# Refining a nanobody against a four-helix bundle protein

The target was a four-helix bundle protein from Bacteroidota.

Target sequence: MFGKESIIQVKSFEFSVRIIRMYQWLCKEHNIYSLADQILRSGISIGSNVEEATGGLTKREFTAKIGIAYKEARETRYWLRLLGATEYFDKETFDSMLFDCEELVKILGSIQKTSLGNLLKEKLELKAKNIDEA

Starting nanobody, numbered sequentially along the chain: QWQLVESGGGLVQAGGSLRLSCTASGFTFSSNSMGWYRQTAGNEREWVAFIGITGNTLYADSVKGRFTISRDNAKNTVYLQMNSLKPEDTAVYYCATRRRNRGLRLSDYAYWGQGTPVTVSS

Structure prediction before any mutation:
């Protein structure tokens, strides 16, 4: 884990770079600072929470940060859908952003499901040990 | 050295079908989004379809419902099934993988093959 990046780390970082470029374009070409700020915050929070998850010391910390990243990816997906529906710039570019965001949602959802399952297994194993010792 | 080799192009009558293939080498195929672009003489390349690492797909409006992109990670191959072909689909078709995901434009993301020509006659 340390010193080696996972696919979710790489993909979320690359998406954050795309989000920053889109933010700059929205501010420059359309003067829609409030909406652009919301998308920037949610979009880059995906990668920052993934990064925090990899630095976590426990399965619980990892799961919590992945959960936040997942929620931020879903929020960013909503904002991208809204931008696409209101046609602020070319549909093809926004669809490409949505495509990348949907990929992150799927990956993070899968990681979260696995991570929650691992926490449940750990809890049940501790319960089994306590019963045997009692 | 990244390499993309397209095949399967040819001459077909309007309403017909073709299946394009693209074999990749020199990079981790399963970790990269793949796509198809096309270009007519004197025009910029236009995006046709993408497929992501989770199998999610995206199509240009002009081909939605007629074209299907798929991938086989075991064979390092991406496919484009083209049905209900129209003369407007005549172009050189390029397989692509995204070059580092850092640009806003679709063309900023592509490593390109040599292309395979498709001609759709009336």
């Amino acid at each position: 884990m340390f010193g080696k990046e996972s696919i979710i780390q790489v993909k979320s970082f690359e998406f954050s770079v795309r989000i920053i470029r889109m933010y700059q374009w929205l501010c420059k070409e359309h003067n829609i600072y409030s909406l652009a700020d919301q998308i920037l915050r949610s979009g880059i929070s995906i990668g920052s929470n993934v990064e925090e998850a990899t630095g976590g010391l426990t399965k619980r910390e990892f799961t919590a940060k992945i959960g936040i990243a997942y929620k931020e990816a879903r929020e960013t997906r909503y904002w991208l859908r809204l931008l696409g529906a209101t046609e602020y710039f070319d549909k093809e570019t926004f669809d490409s952003m949505l495509f990348d965001c949907e990929e992150l949602v799927k990956i993070l959802g899968s990681i979260q499901k696995t991570s929650l399952g691992n926490l449940l297994k750990e809890k049940l194993e501790l319960k089994a040990k306590n019963i045997d010792e009692a | 050295q990244w390499q993309l080799v397209e095949s399967g192009g040819g001459l077909v009558q309007a309403g017909g079908s073709l299946r394009l293939s693209c074999t990749a080498s020199g990079f981790t195929f399963s970790s990269n989004s793949m796509g198809w672009y096309r270009q007519t003489a004197g025009n910029e390349r236009e995006w046709v379809a993408f497929i992501g690492i989770t199998g999610n797909t995206l199509y240009a409006d002009s081909v939605k419902g007629r074209f299907t992109i798929s991938r086989d990670n075991a064979k390092n191959t991406v496919y484009l099934q083209m049905n209900s072909l129209k003369p407007e689909d005549t172009a050189v078709y390029y397989c692509a993988t995204r070059r580092r995901n850092r640009g806003l434009r679709l063309s900023d993301y592509a490593y390109w093959g040599q292309g395979t020509p498709v001609t759709v006659s009336s």

All structures and shifts in binding were computed predictions, unconfirmed by experiment.

## Round 1

The binder received valine in place of Ser33 (CDR1), tyrosine in place of Arg100 and arginine in place of Leu106 (both CDR3). Ser33 had grazed target Phe99 and Glu103, Arg100 had no steady partner, and Leu106 had rested against target Glu92 and Ser96.

The set was predicted to be affinity-enhancing, and the variant became the current lead. Val33 packed against target Phe99, Tyr100 brushed target Phe13 and Val17, and Arg106 hydrogen-bonded to the backbone of target Glu92. Better nonpolar packing and added hydrogen bonding may both have contributed.

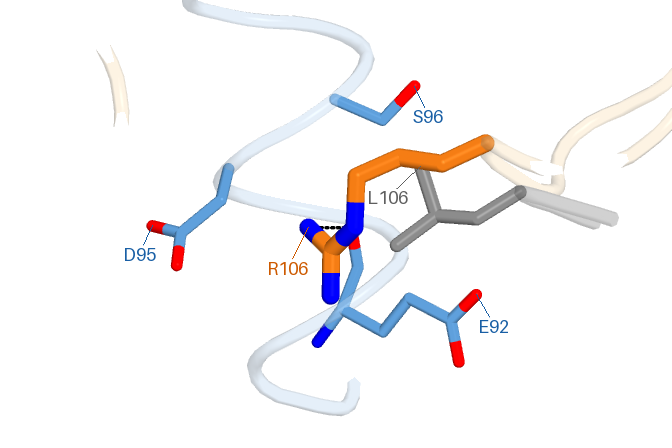
Arginine (orange) in place of Leu106 (gray), with target Glu92, Asp95 and Ser96 (blue). Each close-up shows one of several predicted models, with close polar atoms joined by dashes; some don't hold up in repeat predictions, and the text doesn't count them.

## Round 2

Tyrosines went in place of Gly52 and Ile53 (CDR2), and phenylalanine in place of Tyr100. Gly52 had skimmed target Phe99 and Glu103, while Ile53 had packed against target Lys11 and Ile107.

Placed in the current lead, these changes shifted predicted binding very unfavorably and were dropped. No reliable pose emerged, perhaps because a ring could not fit where glycine had been.

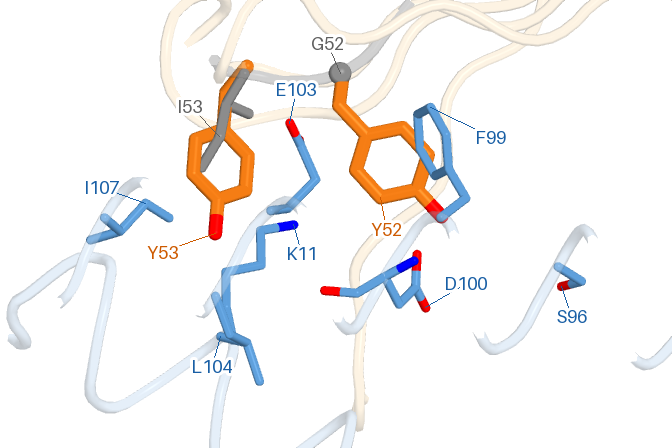
Tyrosines in place of Gly52 and Ile53, overlaid on the lead's pose near target Phe99, Glu103 and Ile107.

## Round 3

Aspartate went in place of Asn32 (CDR1), tryptophan in place of Asn56 (CDR2) and histidine in place of Leu104 (CDR3). Asn32 had grazed target Lys11, Asn56 had hydrogen-bonded to target Lys106, and Leu104 had nestled against target Arg21, Met22 and Trp25.

Following these changes, the binder was predicted to bind far more weakly, and the lead stood. The complex could not be modelled confidently; histidine may have been too polar for leucine's largely hydrophobic patch.

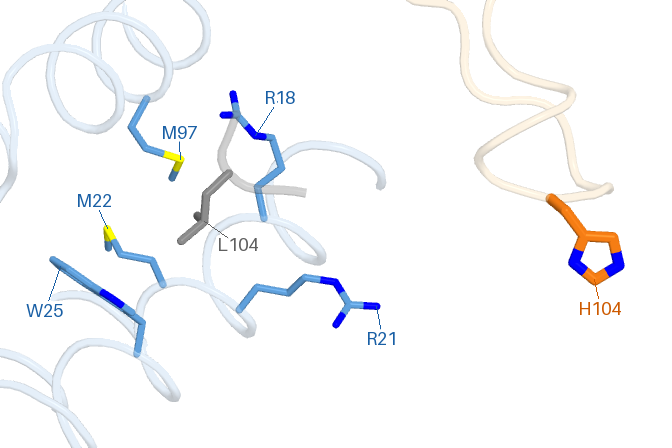
Histidine in place of Leu104, overlaid on the lead's pose near target Arg21, Met22 and Trp25.

## Round 4

Tyrosine went in place of Ile51 (CDR2), glutamate in place of Arg98 and glutamine in place of Asn101 (both CDR3). Ile51 had brushed target Phe99, Arg98 had formed a salt bridge with target Asp100, and Asn101 had leaned on target Arg18.

Applied together, they yielded a much looser predicted binder, which was discarded. Its pose was uncertain, but glutamate plausibly turned attraction to target Asp100 into repulsion.

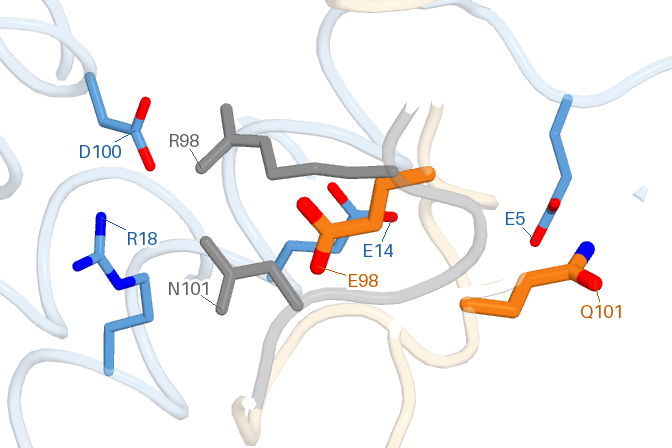
Glutamate in place of Arg98 and glutamine in place of Asn101, overlaid near target Arg18 and Asp100.

## Round 5

The binder was altered by asparagine in place of Thr54 (CDR2) and phenylalanine in place of Arg106. Thr54 had hydrogen-bonded to target Glu103 and packed against target Glu103, Lys106 and Ile107; Arg106 had held target Glu92.

Its predicted grip was greatly loosened, so neither change was kept. No dependable pose was found. Asparagine may have failed to reproduce threonine's compact pairing of hydroxyl and methyl groups.

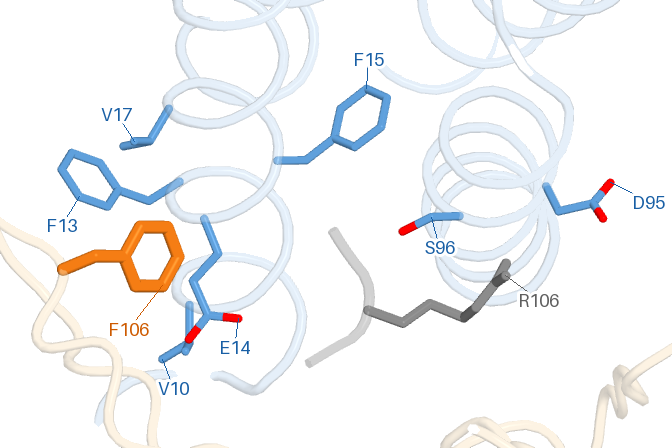
Phenylalanine in place of Arg106, overlaid on the lead's pose with target Phe13, Asp95 and Ser96.

## Round 6

Tryptophan went in place of Leu58 (CDR2), asparagine in place of Tyr100 and methionine in place of Leu104. Leu58 had lain against target Asp95 and Phe99, and Leu104 against the patch around target Trp25.

The combination was predicted to be strongly affinity-reducing and was set aside. No trustworthy contacts were available to explain this. Both leucine replacements were hydrophobic, so shape may have mattered.

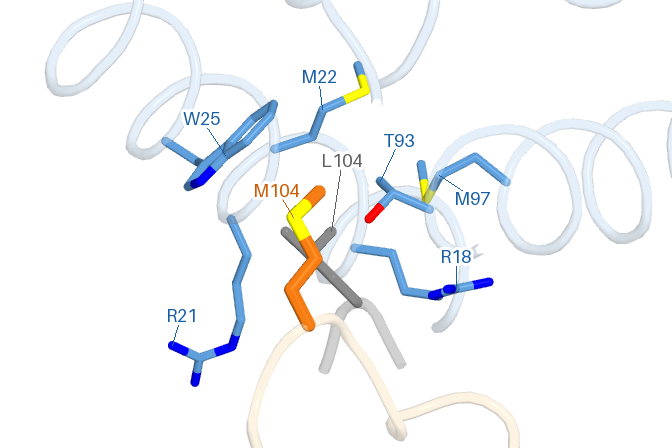
Methionine in place of Leu104, overlaid near target Met22, Trp25 and Thr93.

## Round 7

Glutamine went in place of Thr54, isoleucine in place of Tyr100 and tyrosine in place of Asn101. Thr54 had bonded to target Glu103, Tyr100 had made only glancing contact, and Asn101 had touched target Arg18.

In the current lead, they shifted computed binding sharply for the worse and were abandoned. The binder could not be placed reliably; larger side chains at its positions 54 and 101 possibly crowded the interface.

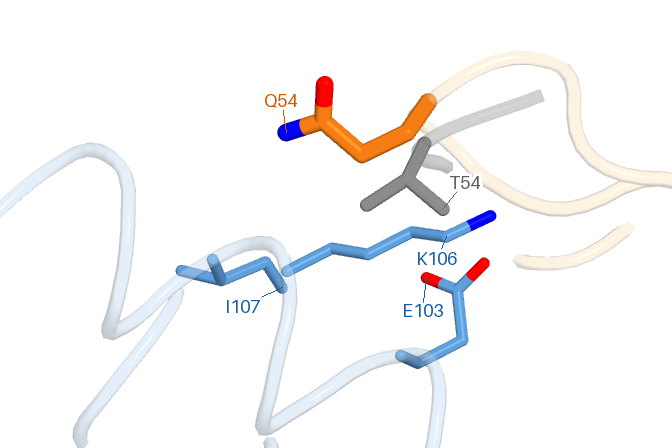
Glutamine in place of Thr54, with target Glu103, Lys106 and Ile107.

## Round 8

Aspartates went in place of Asn56 and Asn101, and leucine in place of Arg98. The old residues had engaged target Lys106, Arg18 and Asp100, respectively.

Afterward, the binder was expected to bind much more weakly, and the lead was retained. The pose was unresolved. Losing a salt bridge while adding negative charge probably suited this acidic stretch of target helix poorly.

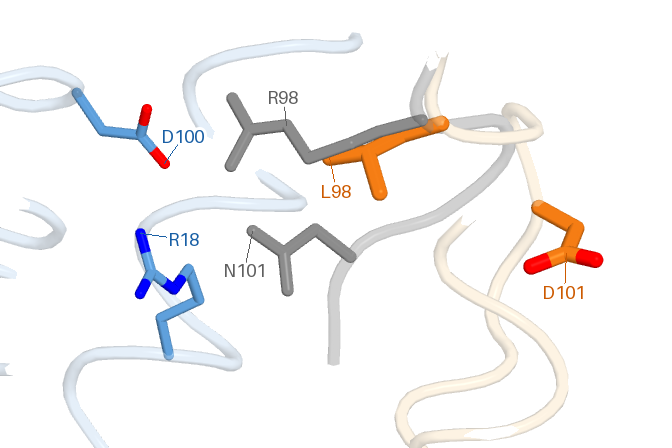
Leucine in place of Arg98 and aspartate in place of Asn101, overlaid near target Arg18 and Asp100.

## Round 9

Arginine went in place of Ser31 (CDR1) and phenylalanine in place of Arg106. Ser31 had contacted target Ile7 and Lys11, and Arg106 had bonded to the backbone of target Glu92.

This pair yielded a tighter predicted binder, which became the current lead. Arg31 kept serine's contacts and added a hydrogen bond to the backbone of target Glu5, while Phe106 merely grazed target Ser96. Arginine's reach seemed the likelier benefit, though it was not tested alone. Tolerance of Phe106 here pointed to the Thr54 change as the problem in round 5.

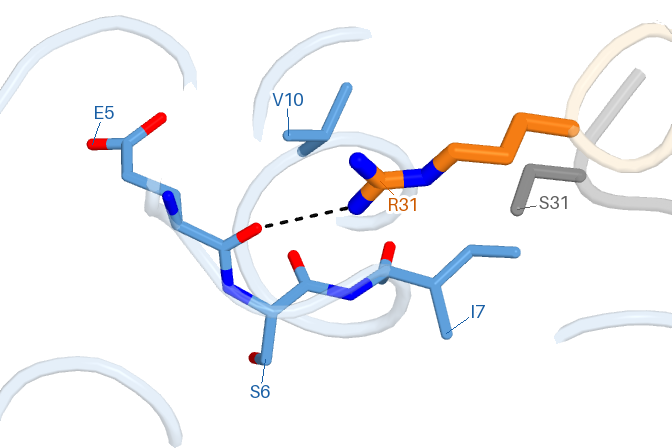
Arginine in place of Ser31, with target Glu5, Ser6 and Ile7.

## Round 10

The binder was altered by aspartate in place of Leu58, tyrosine in place of Asn101 and leucine in place of Phe106. Leu58 had covered target Asp95 and Phe99, Asn101 had met target Arg18, and Phe106 had skimmed target Ser96.

Its modelled grip was severely loosened, and the lead stayed. No credible pose remained; aspartate may have sacrificed nonpolar packing and repelled target Asp95.

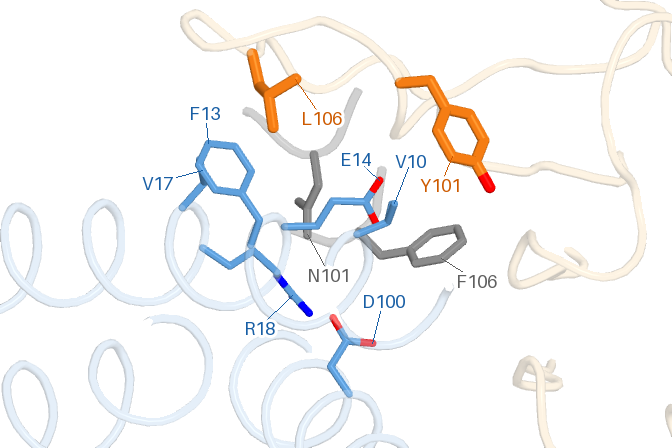
Tyrosine in place of Asn101 and leucine in place of Phe106, overlaid near target Glu14, Arg18 and Asp100.

## Round 11

Lysine went in place of Gly52 and isoleucine in place of Thr54. Gly52 had lightly touched target Phe99 and Glu103, and Thr54 had hydrogen-bonded to target Glu103 and Lys106.

The pair was predicted to be strongly affinity-reducing and was rejected. Without a reliable pose, crowding at the glycine site and loss of threonine's hydroxyl were only plausible explanations.

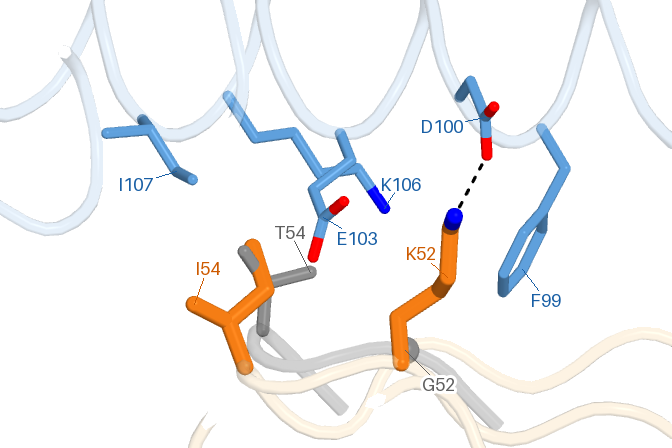
Lysine in place of Gly52 and isoleucine in place of Thr54, with target Phe99, Glu103 and Lys106.

## Round 12

Valine went in place of Arg31, aspartate in place of Phe50 (CDR2) and glutamate in place of Ile53. Arg31 had reached target Glu5, Phe50 had rested on target Phe99, and Ile53 had packed among target Ile7, Lys11 and Ile107.

Placed in the current lead, these shifted predicted binding very unfavorably and went no further. The arrangement was uncertain, but burying carboxylates against hydrophobic residues was probably costly.

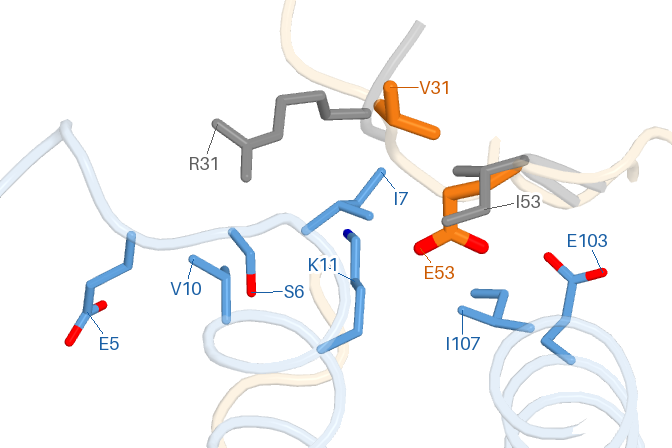
Valine in place of Arg31 and glutamate in place of Ile53, overlaid near target Ile7, Lys11 and Ile107.

## Round 13

Isoleucine went in place of Thr28 (CDR1), arginine in place of Val33 and leucine in place of Ile53. Thr28 had no lasting contact, Val33 had touched target Phe99, and Ile53 had bridged target Ile7 and Ile107.

Following these changes, predicted binding was far weaker, leaving the lead intact. No convincing pose was obtained. Long, charged arginine may have been a poor fit for valine's nonpolar site.

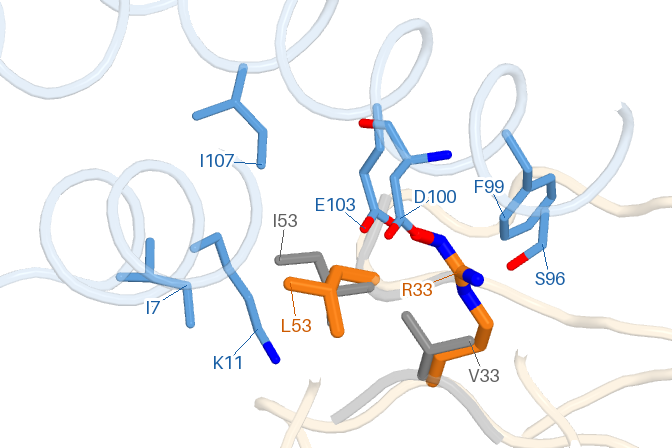
Arginine in place of Val33 and leucine in place of Ile53, with target Ile7, Phe99 and Ile107.

## Round 14

Histidine went in place of Phe50 and aspartate in place of Leu104. Phe50 had met target Phe99, and Leu104 had packed against target Arg21, Met22, Trp25 and Thr93.

Applied to the binder, they yielded a looser predicted complex and were not kept. His50 still packed against target Phe99, whereas Asp104 only brushed target Arg21, suggesting that leucine's lost hydrophobic contact was the main cost.

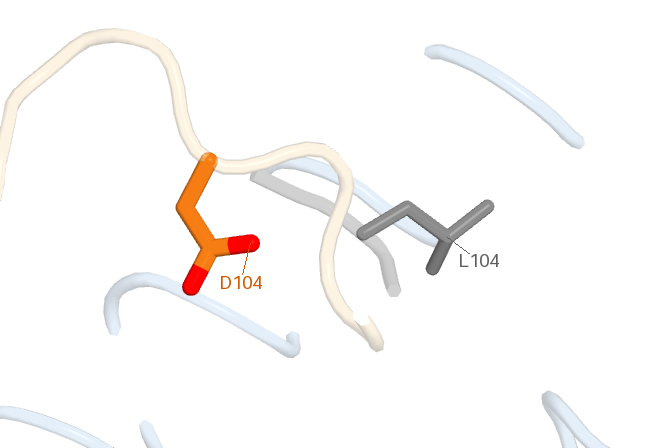
Aspartate in place of Leu104, with the old binder overlaid on the new pose.

## Round 15

The binder was altered by glutamate in place of Arg31, valine in place of Thr54 and glycine in place of Leu104. The old residues' partners had included target Glu5, Glu103 and Trp25, respectively.

Its predicted grip was greatly loosened, and the lead held. The pose shifted: Glu31 and Val54 retained some packing but lost their predecessors' hydrogen bonds, and Gly104 made only a backbone hydrogen bond to target Arg21. These losses probably compounded.

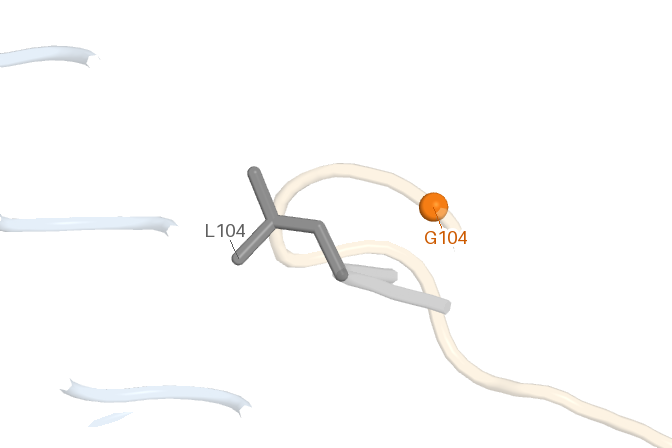
Glycine in place of Leu104, with the old binder overlaid on the new pose.

## Round 16

Within CDR3, histidine went in place of Arg98, tyrosine in place of Arg102 and arginine in place of Phe106. Arg98 had paired with target Asp100, Arg102 had bonded through its backbone to target Arg21, and Phe106 had grazed target Ser96.

The set was predicted to be affinity-enhancing and was carried forward. His98 made no steady contact, but Arg106 took over the salt bridge and hydrogen-bonded to the backbone of target Ser96, although, like Arg98, it lay near positively charged target Arg18. Tyr102 kept the backbone bond and packed against target Phe13, Glu14 and Val17. Adding aromatic packing while preserving the charge pair likely explained the gain.

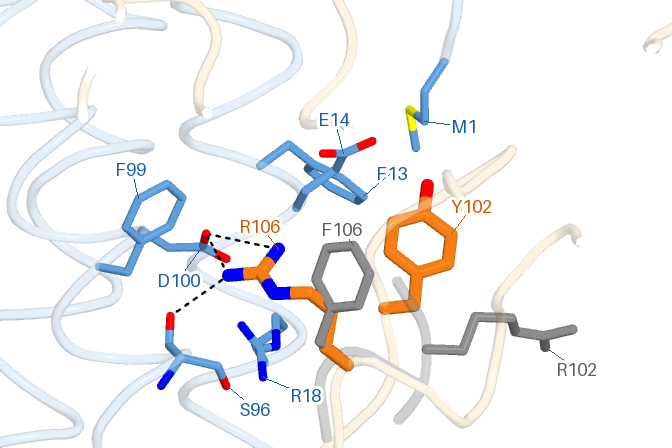
Tyrosine in place of Arg102 and arginine in place of Phe106, with target Phe13, Glu14, Ser96 and Asp100.

## What the target wants from a binder

The best design came from round 16 and differed from the start by Arg31, Val33, His98, Tyr100, Tyr102 and Arg106. Its interface was confidently modelled, and its predicted binding was far better than the starting nanobody's.

Final sequence: QWQLVESGGGLVQAGGSLRLSCTASGFTFSRNVMGWYRQTAGNEREWVAFIGITGNTLYADSVKGRFTISRDNAKNTVYLQMNSLKPEDTAVYYCATHRYNYGLRRSDYAYWGQGTPVTVSS

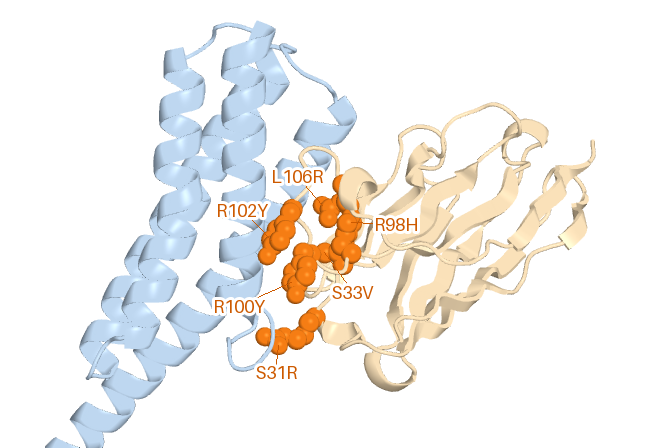
The final complex, with the target pale blue, the binder pale orange and changed side chains as orange spheres.

Because changes always came in groups, individual preferences remained inferences. The predictions favored hydrophobic binder residues at three sites: Val33 and Leu58 on target Phe99, Ile53 between target Ile7 and Ile107, and Leu104 against target Met22 and Trp25. They also favored an aromatic Tyr102 beside target Phe13 and Val17.

Among polar contacts, they favored Thr54 bonding to target Glu103, Arg31 reaching the backbone of target Glu5, asparagines at binder positions 56 and 101, and an arginine paired with target Asp100, from either binder position 98 or 106. They disfavored bulk at binder Gly52, charges at the hydrophobic sites, and every tested variant that replaced binder Ile53, Thr54 or Leu104.